# Substitutions in a Minibinder Facing a YvlB N-terminal Domain-Containing Protein

## The chemical problem

The target is the YvlB N-terminal domain-containing protein from Thermanaerothrix, possibly shown here as a single domain. Its binding site is awkward because two chemistries are interleaved. Arginines alternate with nonpolar residues along its strands, and a neighboring helix adds a greasy surface edged with more positive charge. A binder has to cover the nonpolar parts without stranding the arginines.

Every structure and every change in binding described here is computed, not measured.

Target sequence: MDAIREERLRVLEMVAQGLITAEEGARLIEALERPTPAVPAPSPASPAESGPRWLRVRVTELASGRTRVNVRLPVSVLEAGARIGARFAPGMGENERAQILRAVRAGTYGPILEVVDAEEGERVEIFLE

Starting binder sequence: PTLSEFLEEQLENASPEIAPKIYKGYRLAKIAEEAEPSPETKELLKEGYKRYLIIVFGLLGVSEEEIESLSDEEWDEFIEAFREALQ

Computed backbone of the complex, before any changes:
């Protein structure tokens, strides 16, 4: 039962080959997608050796509740960023980045941060898992 | 998991706005992983990591200027940290 997934991969391949633009690909994918329930739950926590291993970033549309983004990043990358990041000029998210790094260093599981962007109509949620 | 396997998981739930960007990195990872190891395939694999990292860094509020200021050595450190986490 992979028809929608296969068609989606075909559209993504067309964008990669340059047959259509990224904007055209996004429009075709949107036309193919149906509203889906919540993304799959994260795997159960493995026996944790030292706390959470992944940062999850979820972006949802306020009006529809549709998930726009649901990606994860290893916390080890964030720790590398902290070692390097004295040179990162803080952007608009400096306080938020500091919150994330403190939670990672504290080994805290679960939600860290929720930001509502009324101009974009989006909610950004950040979790450690 | 390999980088391509990880990216396939991210693609399953990606919105139309982000999926094509993730897919480009997925393609590079697949090509590099299926080819014989060489300096060229190592660079393709690094590009696969880098494309995904740029997406996520943007979501975390890192500006394009900050991303563009990263040295090759800093990118290698991020990529190695990511690669080790996938072990």
């Amino acid at each position: 039962m992979d028809a929608i997934r296969e068609e989606r991969l075909r559209v993504l391949e067309m964008v990669a080959q340059g047959l259509i633009t990224a904007e055209e690909g996004a429009r075709l994918i949107e036309a193919l997608e149906r509203p889906t329930p919540a993304v799959p739950a994260p795997s159960p926590a493995s026996p944790a050796e030292s706390g959470p291993r992944w940062l999850r970033v979820r972006v949802t549309e306020l009006a529809s509740g549709r998930t726009r983004v649901n990606v994860r990043l290893p916390v080890s990358v964030l720790e590398a960023g902290a070692r390097i990041g004295a040179r990162f000029a803080p952007g608009m998210g400096e306080n938020e980045r500091a919150q994330i790094l403190r939670a990672v260093r504290a080994g805290t599981y679960g939600p860290i941060l929720e930001v509502v962007d009324a101009e974009e109509g989006e909610r950004v949620e950040i979790f450690l898992e | 998991p390999t980088l391509s396997e990880f990216l396939e998981e991210q693609l399953e739930n990606a919105s139309p706005e982000i999926a094509p960007k993730i897919y480009k990195g997925y393609r590079l990872a697949k090509i590099a992983e299926e080819a014989e190891p060489s300096p060229e395939t190592k660079e393709l694999l690094k590009e696969g990591y880098k494309r995904y990292l740029i997406i996520v860094f943007g979501l975390l509020g890192v500006s394009e200027e900050e991303i563009e200021s990263l040295s090759d050595e800093e990118w290698d450190e991020f990529i190695e940290a990511f690669r080790e986490a996938l072990q």

The starting binder is an 87-residue helical minibinder. Its Phe6, Leu60 and Phe78 cover nonpolar target surface, while its Glu9 and Glu17 pair with target arginines. Each variant below is built on the reference, meaning the best predicted design so far, and replaces it only if predicted to bind better.

## N13D, L59I and L70F

The sequence containing N13D, L59I and L70F is predicted to bind the target with unchanged tightness, so the reference stays. In helix 1, Asp13 gains a hydrogen bond to target Asn70, where Asn13 had no steady contact. In helix 3, Ile59 keeps Val69 but loses Val57. In a loop, Phe70 gives up Leu70's packing on Phe88 for a light touch on Ile84. Gains and losses probably offset each other.

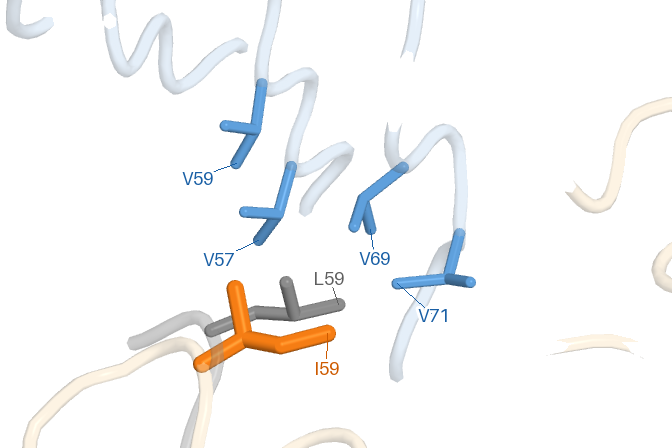
Close-up of L59I near target Val57, Val59, Val69 and Val71, with the old side chain gray, the new one orange and the target's residues blue. Only one of the repeated predictions is pictured each time, with dashes for its possible hydrogen bonds; the text counts only contacts that most of the models share.

## S15D, R27Q and F78W

In our computational screen, the combination of S15D, R27Q and F78W is predicted to leave binding unchanged, and none of the three is kept. Loop residue Asp15 adds a salt bridge with target Arg68, opposite charges attracting. Residue 27, in helix 2, has no steady contact either way. In helix 5, Trp78 keeps Ala80, Gly81 and Ile84 and hydrogen-bonds to the backbone of Val77, but loses Phe78's packing on Val77 and Phe88. A large aromatic seems tolerable here.

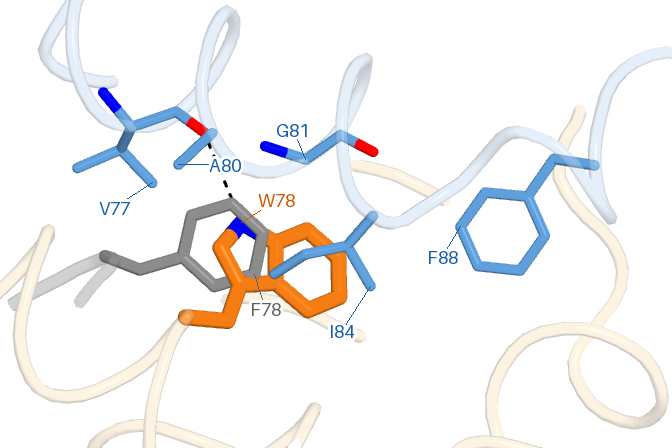
Close-up of F78W with target Val77, Ala80, Gly81, Ile84 and Phe88.

## F6Y, A19M and L60N

The triple mutation F6Y, A19M and L60N is predicted to compromise affinity for the target severely, and the reference stands. In the reference, helix 1 residue Phe6 packs on target Trp54 and Arg72, helix 3 residue Leu60 packs on Leu55, and helix 2 residue Ala19 has no steady contact. The variant yields no reliable placement, so its new contacts cannot be read. Polar Asn60 is probably a poor partner for nonpolar Leu55, though the three substitutions are not separated.

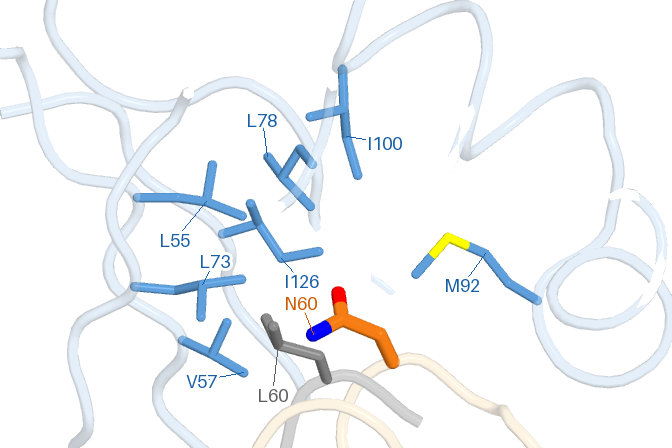
Close-up of L60N with target Leu55, Val57, Leu73, Leu78, Met92, Ile100 and Ile126.

## E9M, R27Y and V56S

In comparison to the reference, the binder carrying E9M, R27Y and V56S shows a predicted loss of affinity for the target, and it is set aside. Helix 1 residue Glu9 forms a salt bridge with target Arg72; Met9 has no steady contact. Tyr27, like Arg27 in helix 2, makes none. Ser56, in helix 3, still packs on Leu73 as Val56 did. The binder also shifts on the target. Losing the charge pair at Arg72 may contribute, since methionine is uncharged.

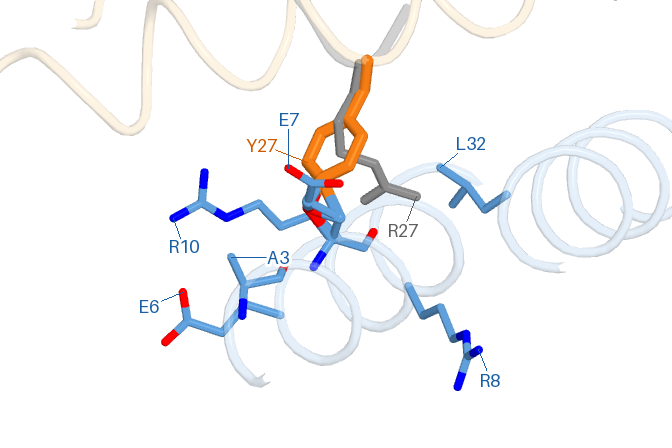
Close-up of R27Y, the old binder laid onto the new pose, with target Ala3, Glu6, Glu7, Arg8, Arg10 and Leu32.

## L53Q, V62T and A81R

In the L53Q, V62T and A81R variant, the bond with the target is modelled as far weaker than in the reference, which remains in place. Helix 3 residue Leu53 only grazes target Leu73 and Val77, and loop residue Val62 has no steady contact. Helix 5 residue Ala81 is more engaged: it packs on Ser76 and Val77, and its backbone hydrogen-bonds to Ser76. No dependable pose emerges for the variant. Arginine is probably too bulky to take alanine's place in that close contact, but the others may share the blame.

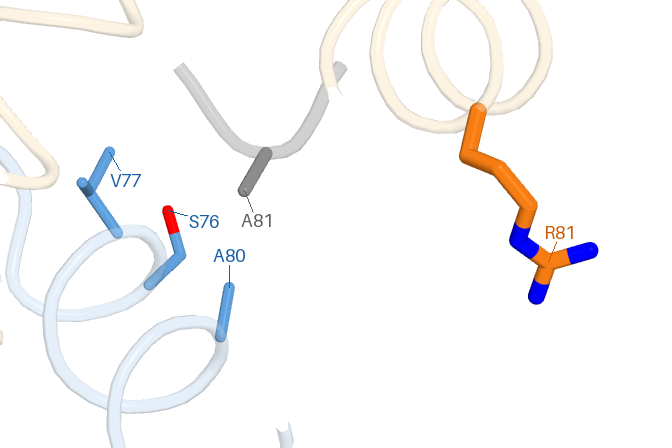
Close-up of A81R, the variant laid onto the earlier design's pose, with target Ser76, Val77 and Ala80.

## F6Y, V56F and L59T

The sequence containing F6Y, V56F and L59T is predicted to bind the target more loosely, and is not carried forward. Tyr6 keeps Trp54 and gains a hydrogen bond to the backbone of Arg72. Phe56 spreads from Leu73 alone to Leu55, Val57, Val71, Arg72 and Leu73. Thr59 retains Leu59's packing on Val57 and Val69. Elsewhere, Gln10 loses its hydrogen bond to the backbone of Arg72 and Phe57 loses Val77. The local contacts look richer, so they do not explain the weaker prediction.

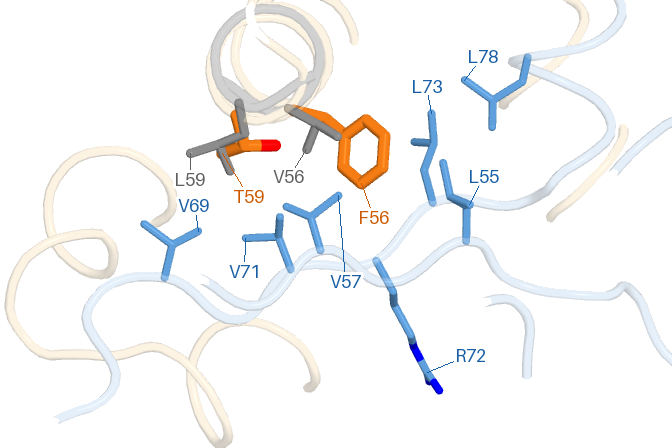
Close-up of V56F and L59T with target Leu55, Val57, Val69, Val71, Arg72, Leu73 and Leu78.

## P16R, R27N and L60D

In our computational screen, the combination of P16R, R27N and L60D is predicted to weaken binding greatly, leaving the reference unchanged. Loop residue Pro16 lies lightly against target Arg66, and Arg27 has no steady contact. Leu60 is the one packed firmly, on Leu55. The variant's placement is too uncertain to interpret. A charged aspartate is likely unfavorable beside that leucine, although its effect is not isolated.

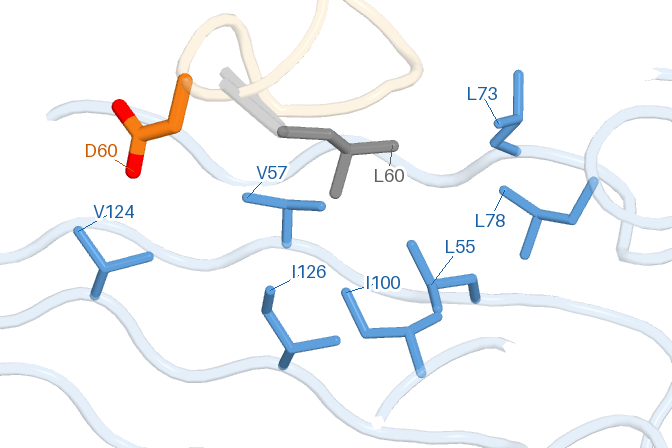
Close-up of L60D, the variant laid onto the earlier design's pose, with target Leu55, Val57, Leu73, Leu78, Ile100, Val124 and Ile126.

## Y23I

The Y23I mutation is predicted to spare affinity for the target; with no gain, Tyr23 is retained. This helix 2 residue has no steady target contact in the reference, and Ile23 makes none either. The pose nevertheless moves: Glu17 loses its salt bridge with Arg66, Tyr52 its packing on Val71, and Leu59 its packing on Val57. An idle position probably tolerates the change in side chain, and the lost contacts seem to cost little.

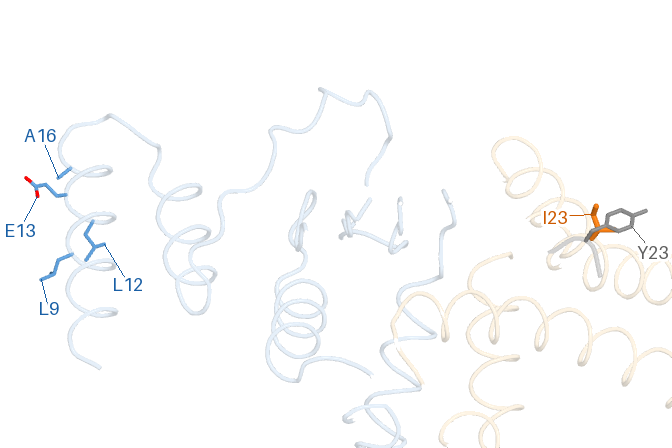
Close-up of Y23I with target Leu9, Leu12, Glu13 and Ala16.

## L11V, L59K and E66S

In comparison to the reference, the binder carrying L11V, L59K and E66S shows no predicted change in affinity for the target, and the substitutions are dropped. In helix 1, the backbone of Val11 now hydrogen-bonds to target Arg8. Lys59 keeps Val69 but not Val57. In helix 4, Ser66 still packs on Phe88 but loses Glu66's hydrogen bond to the backbone of Ala89. Leu60 also loses Leu55, while Gly61 gains a backbone hydrogen bond with Gly91. Lysine's long carbon chain may be what lets it stay against Val69.

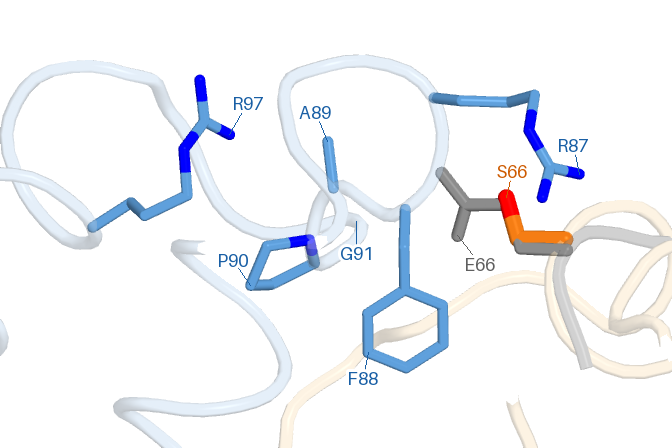
Close-up of E66S with target Arg87, Phe88, Ala89, Pro90, Gly91 and Arg97.

## E17R, L59Q and E66S

In the E17R, L59Q and E66S variant, the bond with the target is predicted to be as strong as in the reference, which is kept. Loop residue Glu17 pairs with target Arg66 and Arg68. Arg17 instead sits near Arg68, like charge facing like, but forms a salt bridge with Glu122. Gln59 retains only Val69, and Ser66 swaps its former contacts for a hydrogen bond to the backbone of Arg87. The new pairing with Glu122 may compensate for the lost ones.

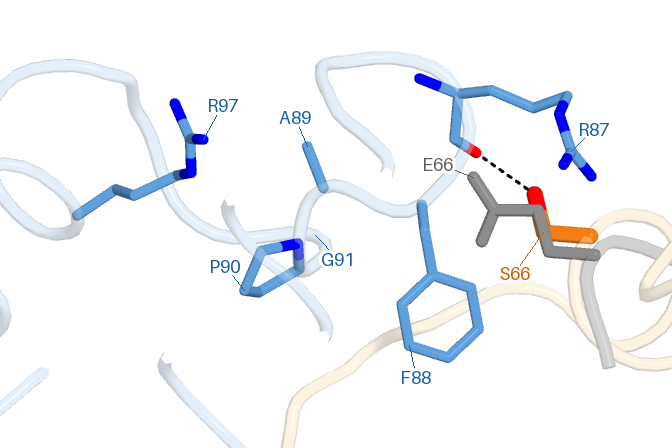
Close-up of E66S, here alongside E17R and L59Q, with target Arg87, Phe88, Ala89, Pro90, Gly91 and Arg97.

## S15G, F57Y and I67F

The sequence containing S15G, F57Y and I67F is predicted to bind the target more tightly, and all three substitutions enter the reference. Gly15 keeps the backbone-to-backbone hydrogen bond with target Arg68 but drops the serine side chain's contacts. In helix 3, Tyr57 trades packing on Val77 for packing on Leu73, Leu78 and Phe88, plus a hydrogen bond to the backbone of Val77. In helix 4, Phe67 packs on Phe88, which Ile67 did not reach. Leu60 also gains Val57, Pro90 and a backbone hydrogen bond with Gly91. Added aromatic surface plausibly helps, but the credit cannot be divided.

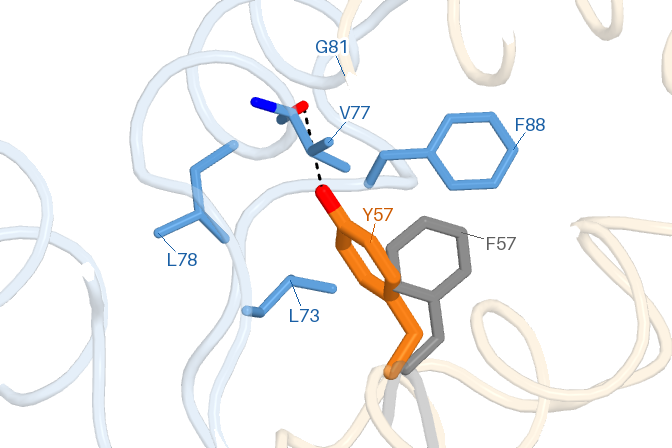
Close-up of F57Y with target Leu73, Val77, Leu78, Gly81 and Phe88.

## E66A

In our computational screen, E66A is predicted to strengthen binding, and it joins the reference. Glu66 now packs on target Arg87 and Phe88 and forms a salt bridge with Arg87. Ala66 gives up that charge pair but keeps the packing, and its backbone hydrogen-bonds to Arg87. Val56 also gains Val71. As the only substitution, E66A earns the predicted improvement outright. A small nonpolar side chain may suit Phe88, though the contacts alone do not show why losing a salt bridge pays.

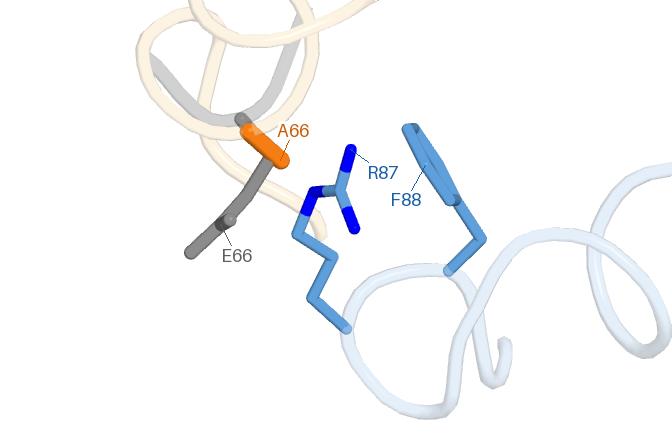
Close-up of E66A, the old binder laid onto the new pose, with target Arg87 and Phe88.

## Q10E, V56A and L59A

The triple mutation Q10E, V56A and L59A is predicted to boost affinity for the target, and the reference takes up all three. In helix 1, Gln10 hydrogen-bonds to the backbone of target Arg72; Glu10 instead forms salt bridges with Arg56 and Arg72 and packs on the latter. Glu9 loses its own bridge to Arg72. Ala56 keeps Val71 and Leu73, while Ala59 exchanges Val69 for Val57. Glutamate's negative charge between two arginines is a likely contributor, but the three changes are untested apart.

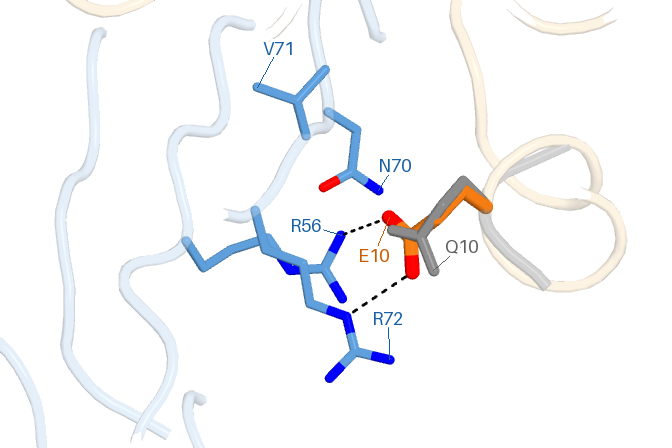
Close-up of Q10E, the old binder laid onto the new pose, with target Arg56, Asn70, Val71 and Arg72.

## F6Y, L60G and F67H

In comparison to the reference, the binder carrying F6Y, L60G and F67H shows a large predicted loss of affinity for the target, and is rejected. Tyr6 keeps Trp54 and Arg72 and adds a hydrogen bond to the latter's backbone. Leu60, however, had packed on Leu55, Val57 and Pro90; Gly60 merely grazes Val69. His67 loses Phe88 altogether. The pose shifts, and Tyr57 loses its hydrogen bond to the backbone of Val77. Glycine has no side chain to fill leucine's place, a probable part of the damage.

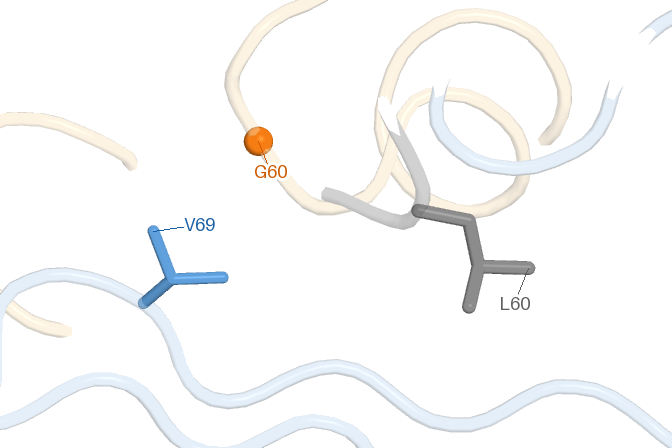
Close-up of L60G, the old binder laid onto the new pose, with target Val69.

## Y23M, Y52M and S69V

In the Y23M, Y52M and S69V variant, the bond with the target is predicted to be weaker than in the reference, which holds. Tyr23 has by now settled against target Leu12, Glu13 and Ala16, with a hydrogen bond to Glu13; Met23 has no steady contact. In helix 3, Met52 packs on Val71 but loses Tyr52's hydrogen bond to the backbone of Arg72. Loop residue Val69 loses Ser69's hydrogen bond to Arg87. All three replacements are nonpolar, so the loss of hydrogen bonding is a reasonable explanation.

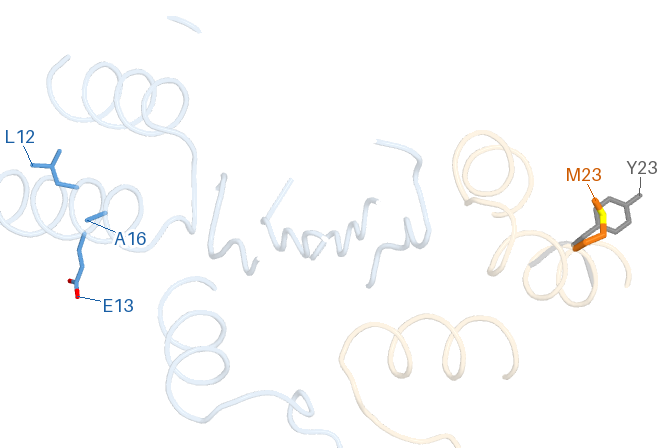
Close-up of Y23M with target Leu12, Glu13 and Ala16.

## E12W, Y23P and A85L

The sequence containing E12W, Y23P and A85L is predicted to bind the target far more loosely, and nothing from it is kept. In helix 1, Trp12 loses Glu12's salt bridge with target Arg5. Pro23 loses every contact Tyr23 made. In helix 5, Leu85 reaches Arg53 and Trp54 while keeping Pro74, but leaves Pro52. The whole pose moves. Proline tends to disrupt helices, which may add to the lost contacts, though no single change can be blamed.

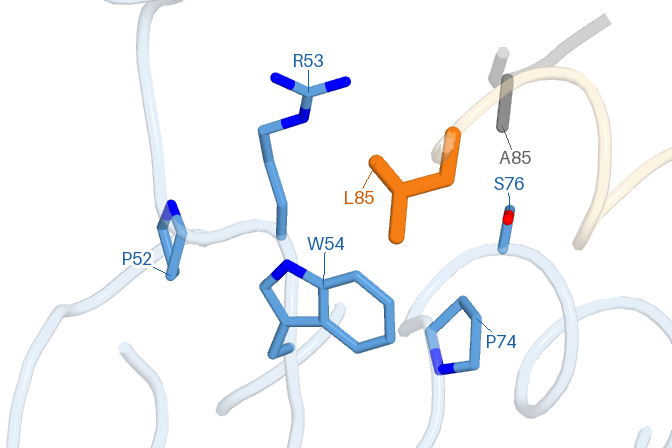
Close-up of A85L with target Pro52, Arg53, Trp54, Pro74 and Ser76.

## P20F, F67W and F78L

In our computational screen, the combination of P20F, F67W and F78L is predicted to weaken binding, so the reference persists. In helix 2, Phe20 loses Pro20's packing on target Leu12 and Ile29. Trp67 still packs on Phe88. Leu78 holds Ala80 and Ile84 but loses Val77, Gly81 and Phe88. The pose shifts, and a new salt bridge between Glu74 and Arg87 does not rescue the prediction. Leucine's smaller, non-aromatic side chain probably covers less of this surface.

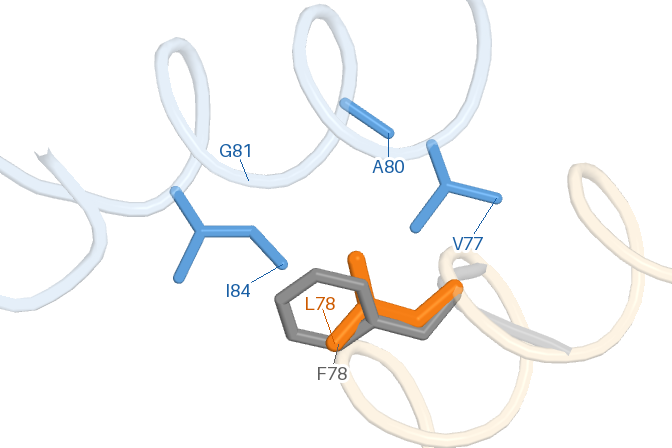
Close-up of F78L, the old binder laid onto the new pose, with target Val77, Ala80, Gly81 and Ile84.

## Y52I

The Y52I mutation is predicted to compromise affinity for the target, and Tyr52 is retained. Tyr52 hydrogen-bonds to the backbone of target Arg72; Ile52 has no steady contact. Ala56 also loses Val71, while Phe82 gains Leu73. This substitution is tested alone, so the predicted loss belongs to it. Isoleucine's side chain cannot hydrogen-bond, which probably accounts for much of the effect.

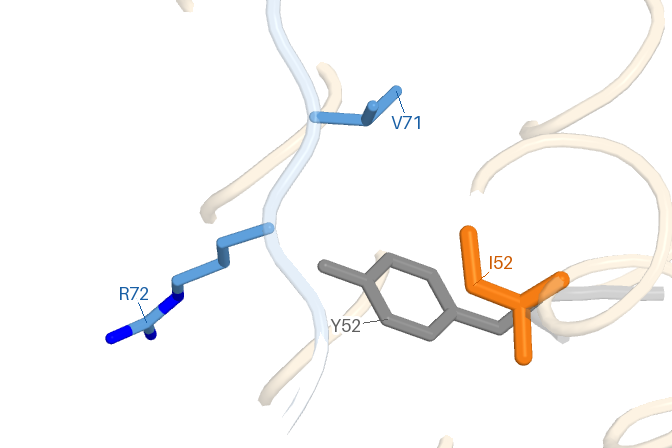
Close-up of Y52I with target Val71 and Arg72.

## The final design

The best predicted design is the one completed by Q10E, V56A and L59A. It also carries S15G, F57Y, I67F and E66A, and is predicted to bind far more strongly than the starting binder, with a confident modelled interface.

Final binder sequence: PTLSEFLEEELENAGPEIAPKIYKGYRLAKIAEEAEPSPETKELLKEGYKRYLIIAYGALGVSEEAFESLSDEEWDEFIEAFREALQ

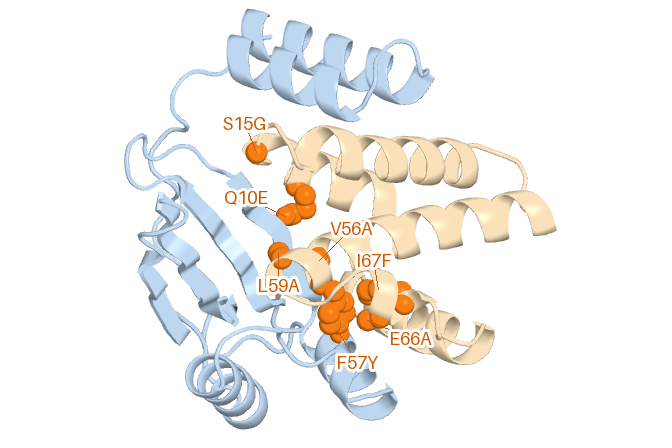
The whole final complex, with the target pale blue, the binder pale orange and the side chains that differ from the start shown as orange spheres.

## What this target wants from a binder

The predictions favor a nonpolar core bordered by well-placed polar contacts. Leucine at binder position 60 covers target Leu55, Val57 and Pro90; asparagine, aspartate and glycine there all appear in much weaker variants, though always with other changes. Around target Phe88, the best design uses Tyr57, Ala66, Phe67 and Phe78. Only the benefit of Ala66 is isolated. At position 78, tryptophan appears in a neutral combination and leucine in a weaker one.

Near the target's arginines, the predictions favor acids: Glu10 facing Arg56 and Arg72, and Glu12 facing Arg5. Tyr52 should stay, because its hydrogen bond to the backbone of Arg72 goes with the clearest single-residue loss. Phe6 is the safer choice at its position, since tyrosine occurs only in weaker combinations, despite reasonable contacts in two of them.

Small residues look best where the helices sit close to the target. Ala81 and Ala85 are worth keeping, as larger replacements appear in much weaker variants. Ala56 belongs to an improved set, whereas serine and phenylalanine there belong to weaker ones. Position 59 is more forgiving: isoleucine, lysine and glutamine accompany unchanged binding, threonine a loss and alanine a gain.

The main things to avoid are polar or missing side chains at position 60, bulk at position 81, and loss of the hydrogen bond from Tyr52. More contacts do not guarantee a better prediction, as the variant with Phe56 shows.